# Fitting a nanobody to a Vibrio DUF2513 protein

The surface this nanobody covers, on a DUF2513 domain-containing protein from Vibrio, combines part of a helix, strands and neighboring loops. It mixes charged, polar and hydrophobic side chains.

Target sequence: MKRDMALIRRLLLSIEKHPDRISGFNFENYKPEDINYHVALLIDAGLLEGDYVRSHSSSSMAPARFVITSMTWAGHEFLDNLRQEDVWNVIKTKFKDDSVATVIAVAKDLAANFAKKKLKGLMDENEP

Starting nanobody: EVQLVESGGGLVQAGGSLRLSCVASGIPSFKETNAWYRQPPGNERDWVATIEPEASMYADSVKGRFTVSRDNAKNTLYLQMNSLEPEDTATYYCWDDGSKIWGQGTLVTVSS

Modelled complex:
């Protein structure tokens, strides 16, 4: 199963909207196996609270089923960085094949850098 | 008039199927985020399923048995319920997240 950062971003955006327990997703153009694999990845990475069950008779890495109970604090922090369009544009073009851990770190650094540029621009506007 | 009206509820035997409908009037946001909830007798209202333009989401208790869908041209939200169980007995409500409007509900009774 190949990591898909666009799917990860969509999952996190959808889960944030729903405070209830979630055990099923359908996204256009994604197979259930791909969705389940990414849910397990996000749980293992500590971005989601939840549980999943792997099929003992399947050769697939994807779990047979899952339940998501909430997004963790780390998940919220990552999503807040990733939803910014300037951050997302860099991630989706330059870091699409990197590990989730690398993308978490890069998204944080990019968000901080863009915030510094924005602050500098605001301070320059206020100078006589 | 601004409203959500559910229909399709009724009495069905365990293992059976029902399709619920919810027709929206005067709700421009009814193409964004909509949901089905249910309230079992004597209990709180529980989330069942949500639909968005390119996604749907399901509670653990109904995953694999229920399917939410929407026809934007008809302003109608659907819930296809298969493999019904007595525990599915509830009043089912339509919800529009954008307007924060509930329907009046349609009763589903599943007999053993």
């Amino acid at each position: 199963m190949k990591r898909d950062m666009a799917l990860i971003r969509r999952l996190l955006l959808s889960i944030e909207k729903h405070p209830d327990r979630i055990s099923g997703f359908n996204f256009e153009n994604y197979k259930p196996e791909d969705i389940n694999y990414h849910v397990a990845l996000l749980i293992d990475a500590g971005l989601l609270e939840g549980d999943y069950v792997r099929s003992h008779s399947s050769s697939s890495m994807a779990p047979a089923r899952f339940v998501i109970t909430s997004m963790t604090w780390a998940g919220h922090e990552f999503l807040d960085n990733l939803r910014q369009e300037d951050v997302w544009n860099v991630i989706k073009t330059k870091f699409k094949d990197d590990s989730v851990a690398t993308v978490i770190a890069v998204a944080k650094d990019l968000a901080a850098n863009f915030a510094k540029k924005k602050l500098k621009g605001l301070m320059d506007e206020n100078e006589p | 008039e601004v409203q959500l009206v559910e229909s399709g509820g009724g009495l069905v035997q365990a293992g059976g199927s029902l399709r619920l409908s919810c027709v929206a009037s005067g709700i421009p946001s009814f193409k964004e985020t909509n949901a089905w909830y249910r309230q079992p007798p004597g209990n709180e209202r529980d989330w069942v399923a949500t639909i968005e333009p390119e996604a749907s989401m399901y509670a653990d208790s109904v995953k694999g048995r229920f399917t939410v869908s929407r026809d934007n041209a008809k302003n109608t939200l659907y819930l296809q319920m298969n493999s019904l169980e007595p525990e599915d007995t509830a009043t089912y409500y339509c919800w529009d997240d954008g307007s924060k409007i509930w329907g009046q509900g349609t009763l589903v009774t599943v007999s053993s």

Every structure and every claim about binding here comes from computation, not measurement. Residues are numbered sequentially along each chain, not by an antibody scheme. Each mutant is made from the best design so far, the incumbent, and compared with it.

## 1. S56L

Problem: The starting nanobody has no reliable pose, so its contacts are unknown. What does S56L, in its CDR2 binding loop, do?

Solution: The change is expected to reduce affinity and is dropped. The mutant's placement is also uncertain, so no contact explains why.

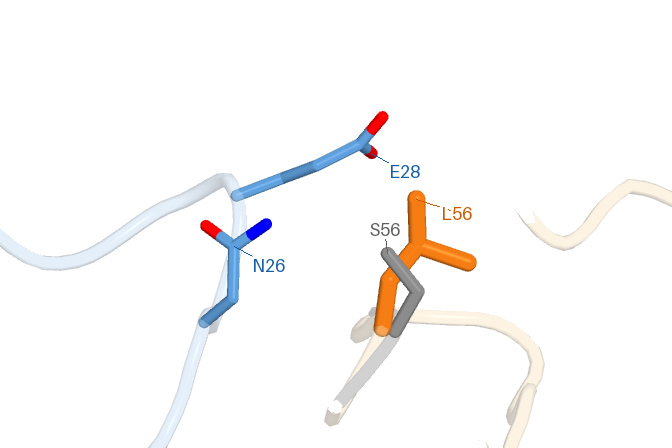
S56L near target N26 and E28, with the old binder laid onto the new pose, the old side chain gray, the new orange and target residues blue. In every panel, a dashed line is a polar contact in that particular model; some don't hold up in repeat predictions, and the text doesn't count them.

## 2. Y58H

Problem: Y58, also in CDR2, has no established partners. Does Y58H, a smaller, more polar ring, help?

Solution: No, this is a predicted loss, again without a dependable pose to interpret.

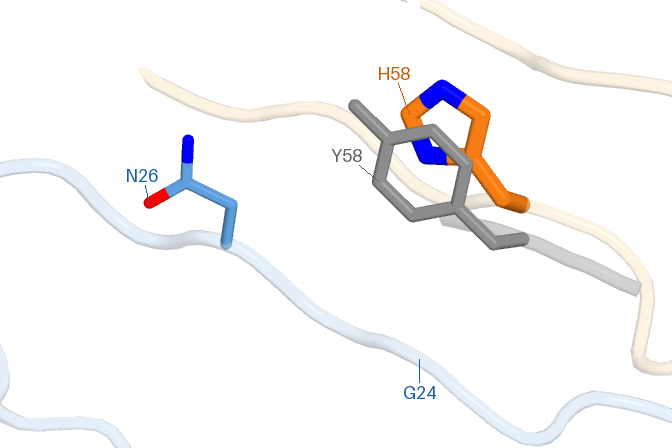
Y58H beside target G24 and N26.

## 3. M57F

Problem: What if M57F replaces the flexible methionine between those positions with a rigid aromatic ring?

Solution: Predicted affinity falls, and the binding geometry stays unresolved.

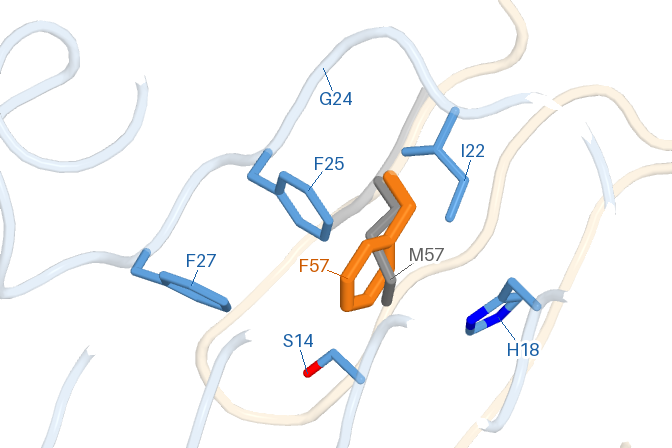
M57F with target S14, H18, I22, G24, F25 and F27.

## 4. M57T

Problem: Does a small, branched, polar side chain, M57T, suit that position?

Solution: Threonine is also expected to reduce affinity, with no trustworthy contacts to inspect.

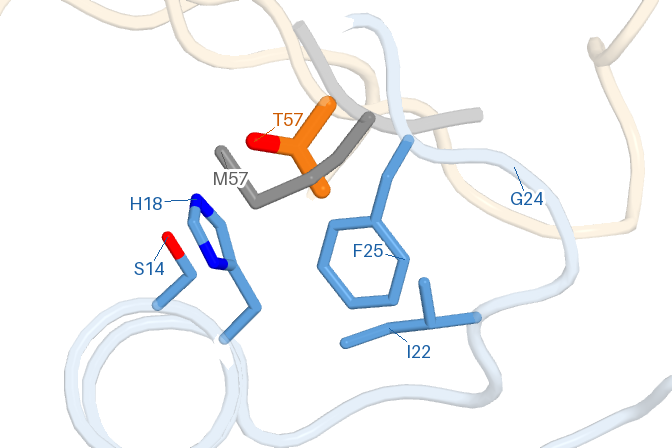
M57T with target S14, H18, I22, G24 and F25.

## 5. E54D and S56H

Problem: E54D shortens a CDR2 acid, while S56H adds a ring. How does the pair fare?

Solution: It brings a predicted loss and no settled pose, and neither change can be blamed alone. The starting design remains the incumbent.

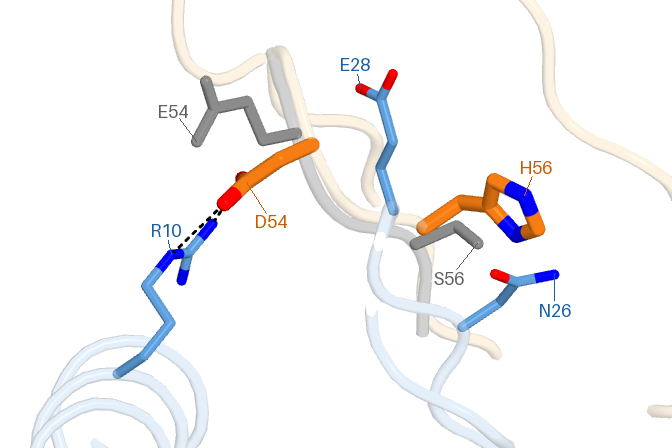
E54D and S56H near target R10, N26 and E28.

## 6. M57I and Y58F

Problem: M57I introduces a branched hydrocarbon, and Y58F removes a hydroxyl. What follows?

Solution: A large predicted gain makes this the incumbent, now with a well-defined pose. I57 nestles against target H18, I22 and F25. F58 rests on target G24 and forms backbone hydrogen bonds with S23 and G24. Compact hydrophobic packing plausibly steadies this pairing of backbones, though the mutant does not separate the two changes.

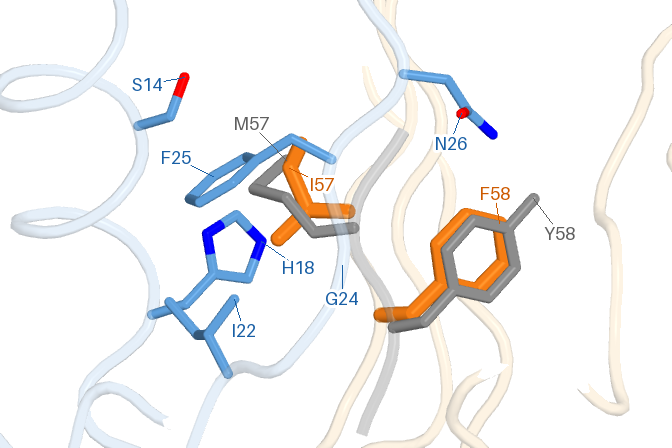
M57I and Y58F with target H18, I22, G24 and F25.

## 7. A55Y

Problem: In CDR2, A55 touches target F27. Would the much larger ring of A55Y serve better?

Solution: Here it is expected to reduce affinity. The pose becomes uncertain, leaving the cause unclear.

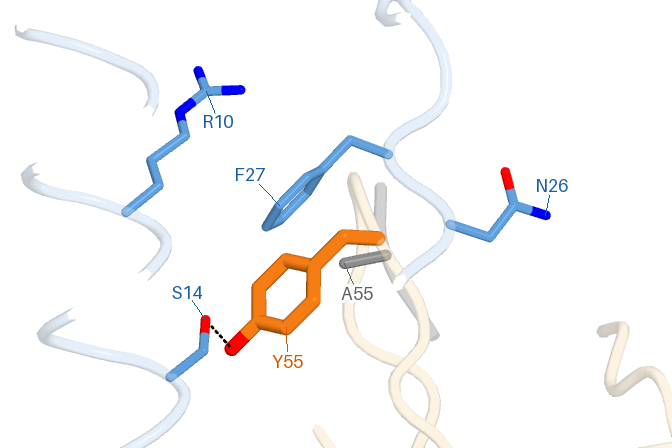
A55Y near target R10, S14, N26 and F27.

## 8. I57P and F58L

Problem: I57 contacts target H18, I22 and F25, while F58 pairs with S23 and G24. What do I57P and F58L do together?

Solution: They cause a large predicted loss, and no reliable pose remains. Proline may distort the paired backbone, but losing the aromatic ring could also matter.

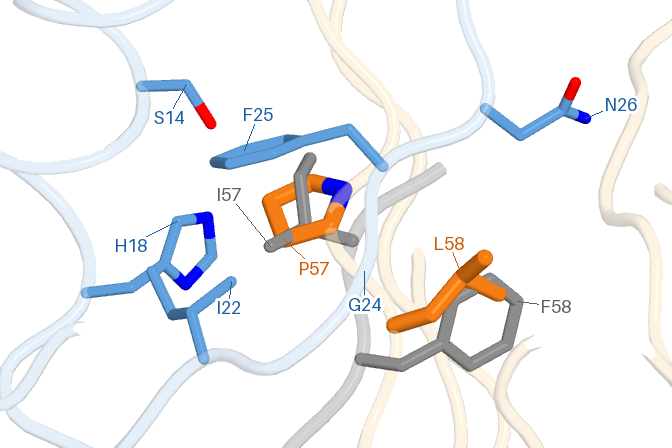
I57P and F58L with target H18, I22, G24 and F25.

## 9. S56G

Problem: Binder S56 hydrogen-bonds to target N26 through both backbone and side chain. What happens when S56G removes that side chain?

Solution: Predicted affinity drops sharply, and the placement becomes doubtful. Besides deleting a hydroxyl, glycine may make this segment too flexible to pair well.

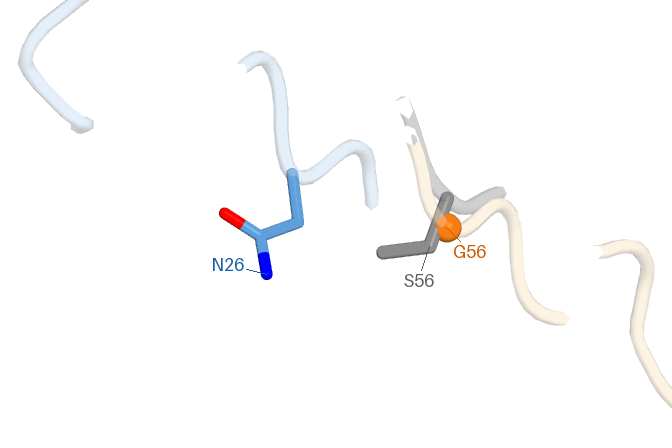
S56G beside target N26.

## 10. A55G

Problem: A55 offers target F27 only a methyl group. Is removing it, with A55G, useful?

Solution: The result is a predicted loss. G55 merely grazes target R10, N26 and F27, and binder E54 and S56 lose contacts with E28 and N26. Binder E52 gains a salt bridge to R10 and I57 reaches S14, but these apparently cannot offset the looser packing.

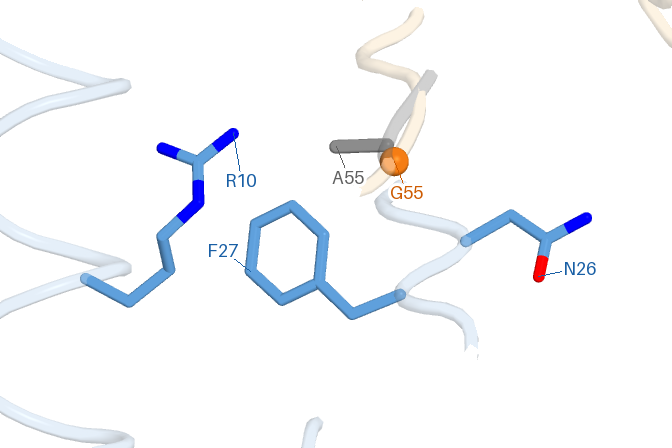
A55G near target R10, N26 and F27.

## 11. E54D

Problem: Binder E54 forms a salt bridge with target R10 and a backbone bond with E28, but lies against E28's negative charge. How does E54D fare alone?

Solution: It is expected to enhance affinity and is carried forward. D54 keeps both links, though a backbone hydrogen bond to R10 goes, and binder E52 also bridges to R10. The shorter acid no longer crowds E28, probably easing repulsion.

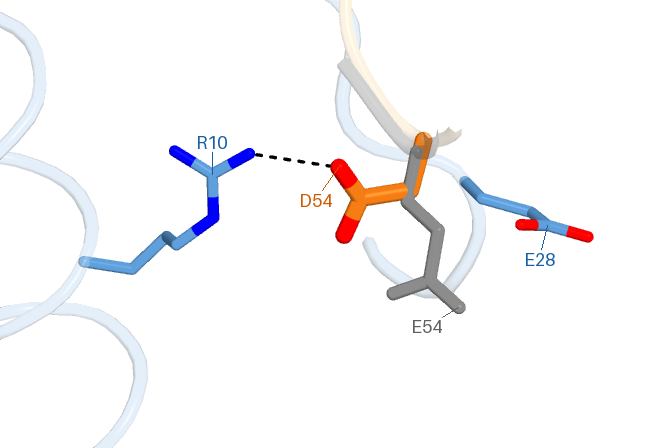
E54D with target R10 and E28.

## 12. A59G

Problem: A59, at the end of CDR2, only brushes target R21 and S23. What does A59G do?

Solution: A predicted gain gives a new incumbent. G59 makes a backbone hydrogen bond to target S23, although binder T50 loses its bond to H18 and D60 its packing against S23. Glycine may let the backbone approach more closely.

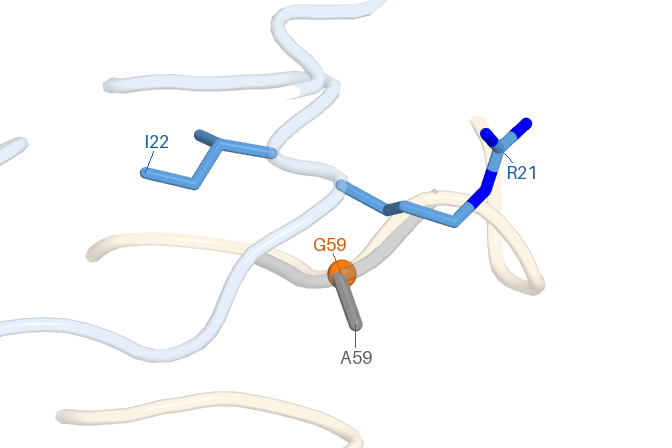
A59G near target R21 and I22.

## 13. F58Y

Problem: F58 lies on target G24 and pairs with the S23 and G24 backbone. Does restoring the hydroxyl with F58Y matter?

Solution: Predicted affinity is essentially unchanged, so the incumbent stays. Y58 makes the same contacts, while S56 loses its side-chain bond to target N26. This suggests that the bond is dispensable, and that M57I drove the gain in mutant 6.

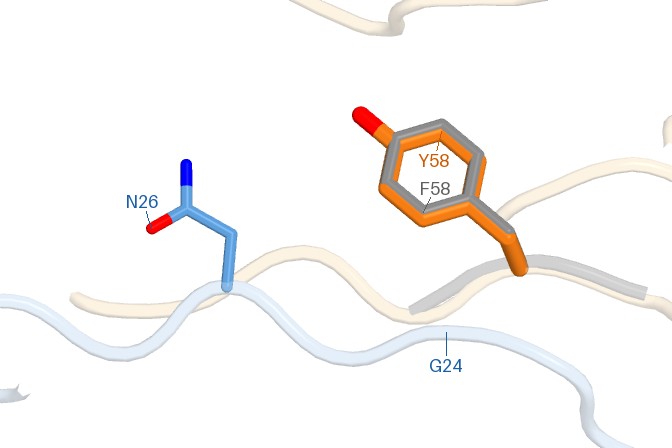
F58Y beside target G24 and N26.

## 14. E52Q and A55T

Problem: In the incumbent, E52 of CDR2 forms its salt bridge with target K17, and A55 touches F27. What comes of E52Q with A55T?

Solution: The pair is expected to reduce affinity greatly. Q52 has no stable partner. T55 still touches F27 and bonds to target R10, binder W47 and T50 gain contacts, and S56 loses a bond to N26. The missing salt bridge is a likely cause, but neither change is tested alone.

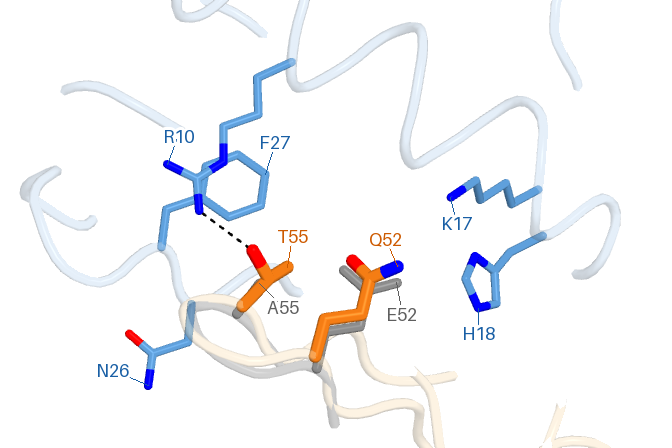
E52Q and A55T with target R10, K17, H18, N26 and F27.

## 15. A55Y and F58W

Problem: A55 rests against target F27, and F58 against G24. What if A55Y and F58W enlarge both?

Solution: This is a predicted gain, and both changes are kept. Y55 spans target S14, H18 and F27, while W58 retains the backbone pairing and covers G24, F25 and N26. Binder T33 gains a bond to K17 and E52 packs against H18, though W47, D54 and S56 each lose a contact. Broader aromatic packing probably compensates. Since A55Y alone was a predicted loss, its value may depend on W58, D54 or G59.

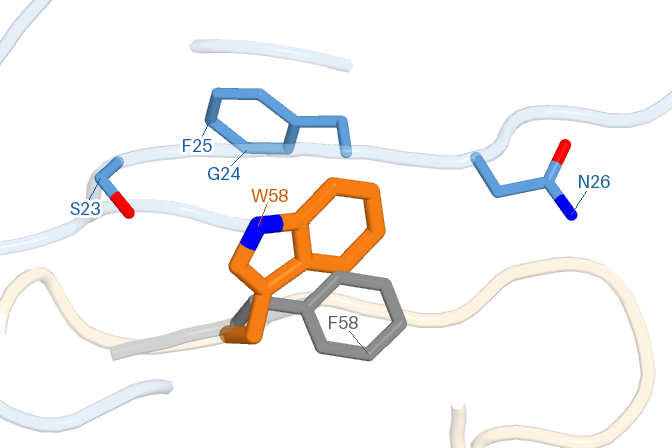
F58W with target S23, G24, F25 and N26.

## 16. D54Y and I57Y

Problem: D54 holds target R10 by a salt bridge and a backbone hydrogen bond, and I57 meets H18, I22 and F25. How do D54Y and I57Y fare?

Solution: The predicted loss is large. Y54 gives up R10 for a backbone bond to target E28. Y57 keeps the same partners, but binder T50 and E52 no longer pack against H18, and W47 shifts from P19 to D20. Lost charge pairing, crowding near H18, or both may be responsible.

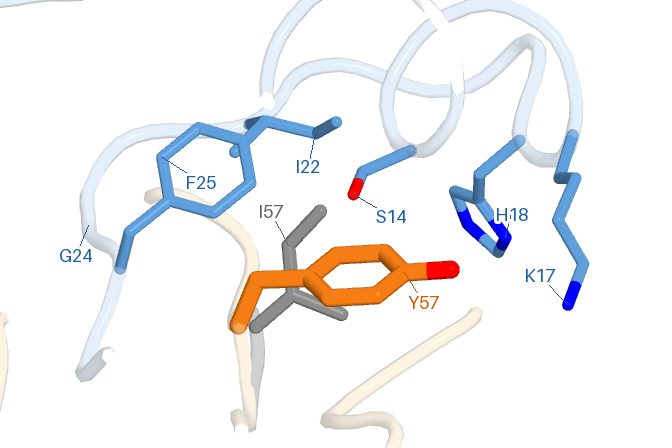
I57Y with target S14, K17, H18, I22, G24 and F25.

## What this target wants

The best design is mutant 15, a large predicted gain over the start. It carries E54D, A55Y, M57I, Y58W and A59G.

Final sequence: EVQLVESGGGLVQAGGSLRLSCVASGIPSFKETNAWYRQPPGNERDWVATIEPDYSIWGDSVKGRFTVSRDNAKNTLYLQMNSLEPEDTATYYCWDDGSKIWGQGTLVTVSS

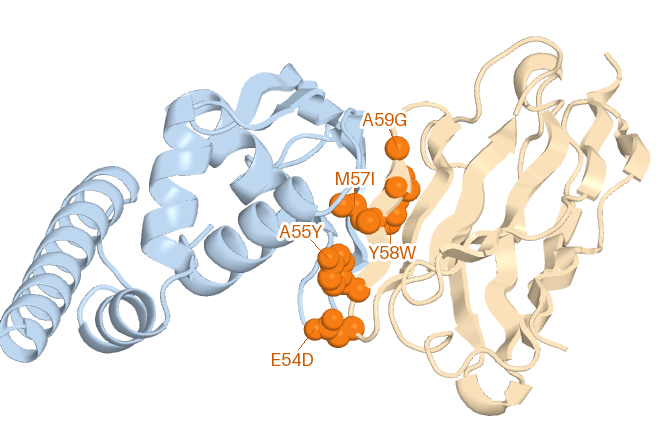
The final complex, with the target pale blue, the binder pale orange and side chains that differ from the start as orange spheres.

The predictions favor a binder whose backbone, at positions 56 and 58 to 60, hydrogen-bonds along the target strand from R21 to N26. They prefer serine at 56, an aromatic ring at 58 and glycine at 59, with compact isoleucine at 57 against target H18, I22 and F25. Tyrosine at 55 is favored only in the later design, alongside W58.

Around this core, binder acids E52, D54 and D60 meet target K17, R10 and R21 respectively, with short aspartate preferred near target E28. The predictions discourage glycine at 55 or 56 and, on the less direct evidence of paired changes, proline or tyrosine at 57 and loss of the charge at 52 or 54.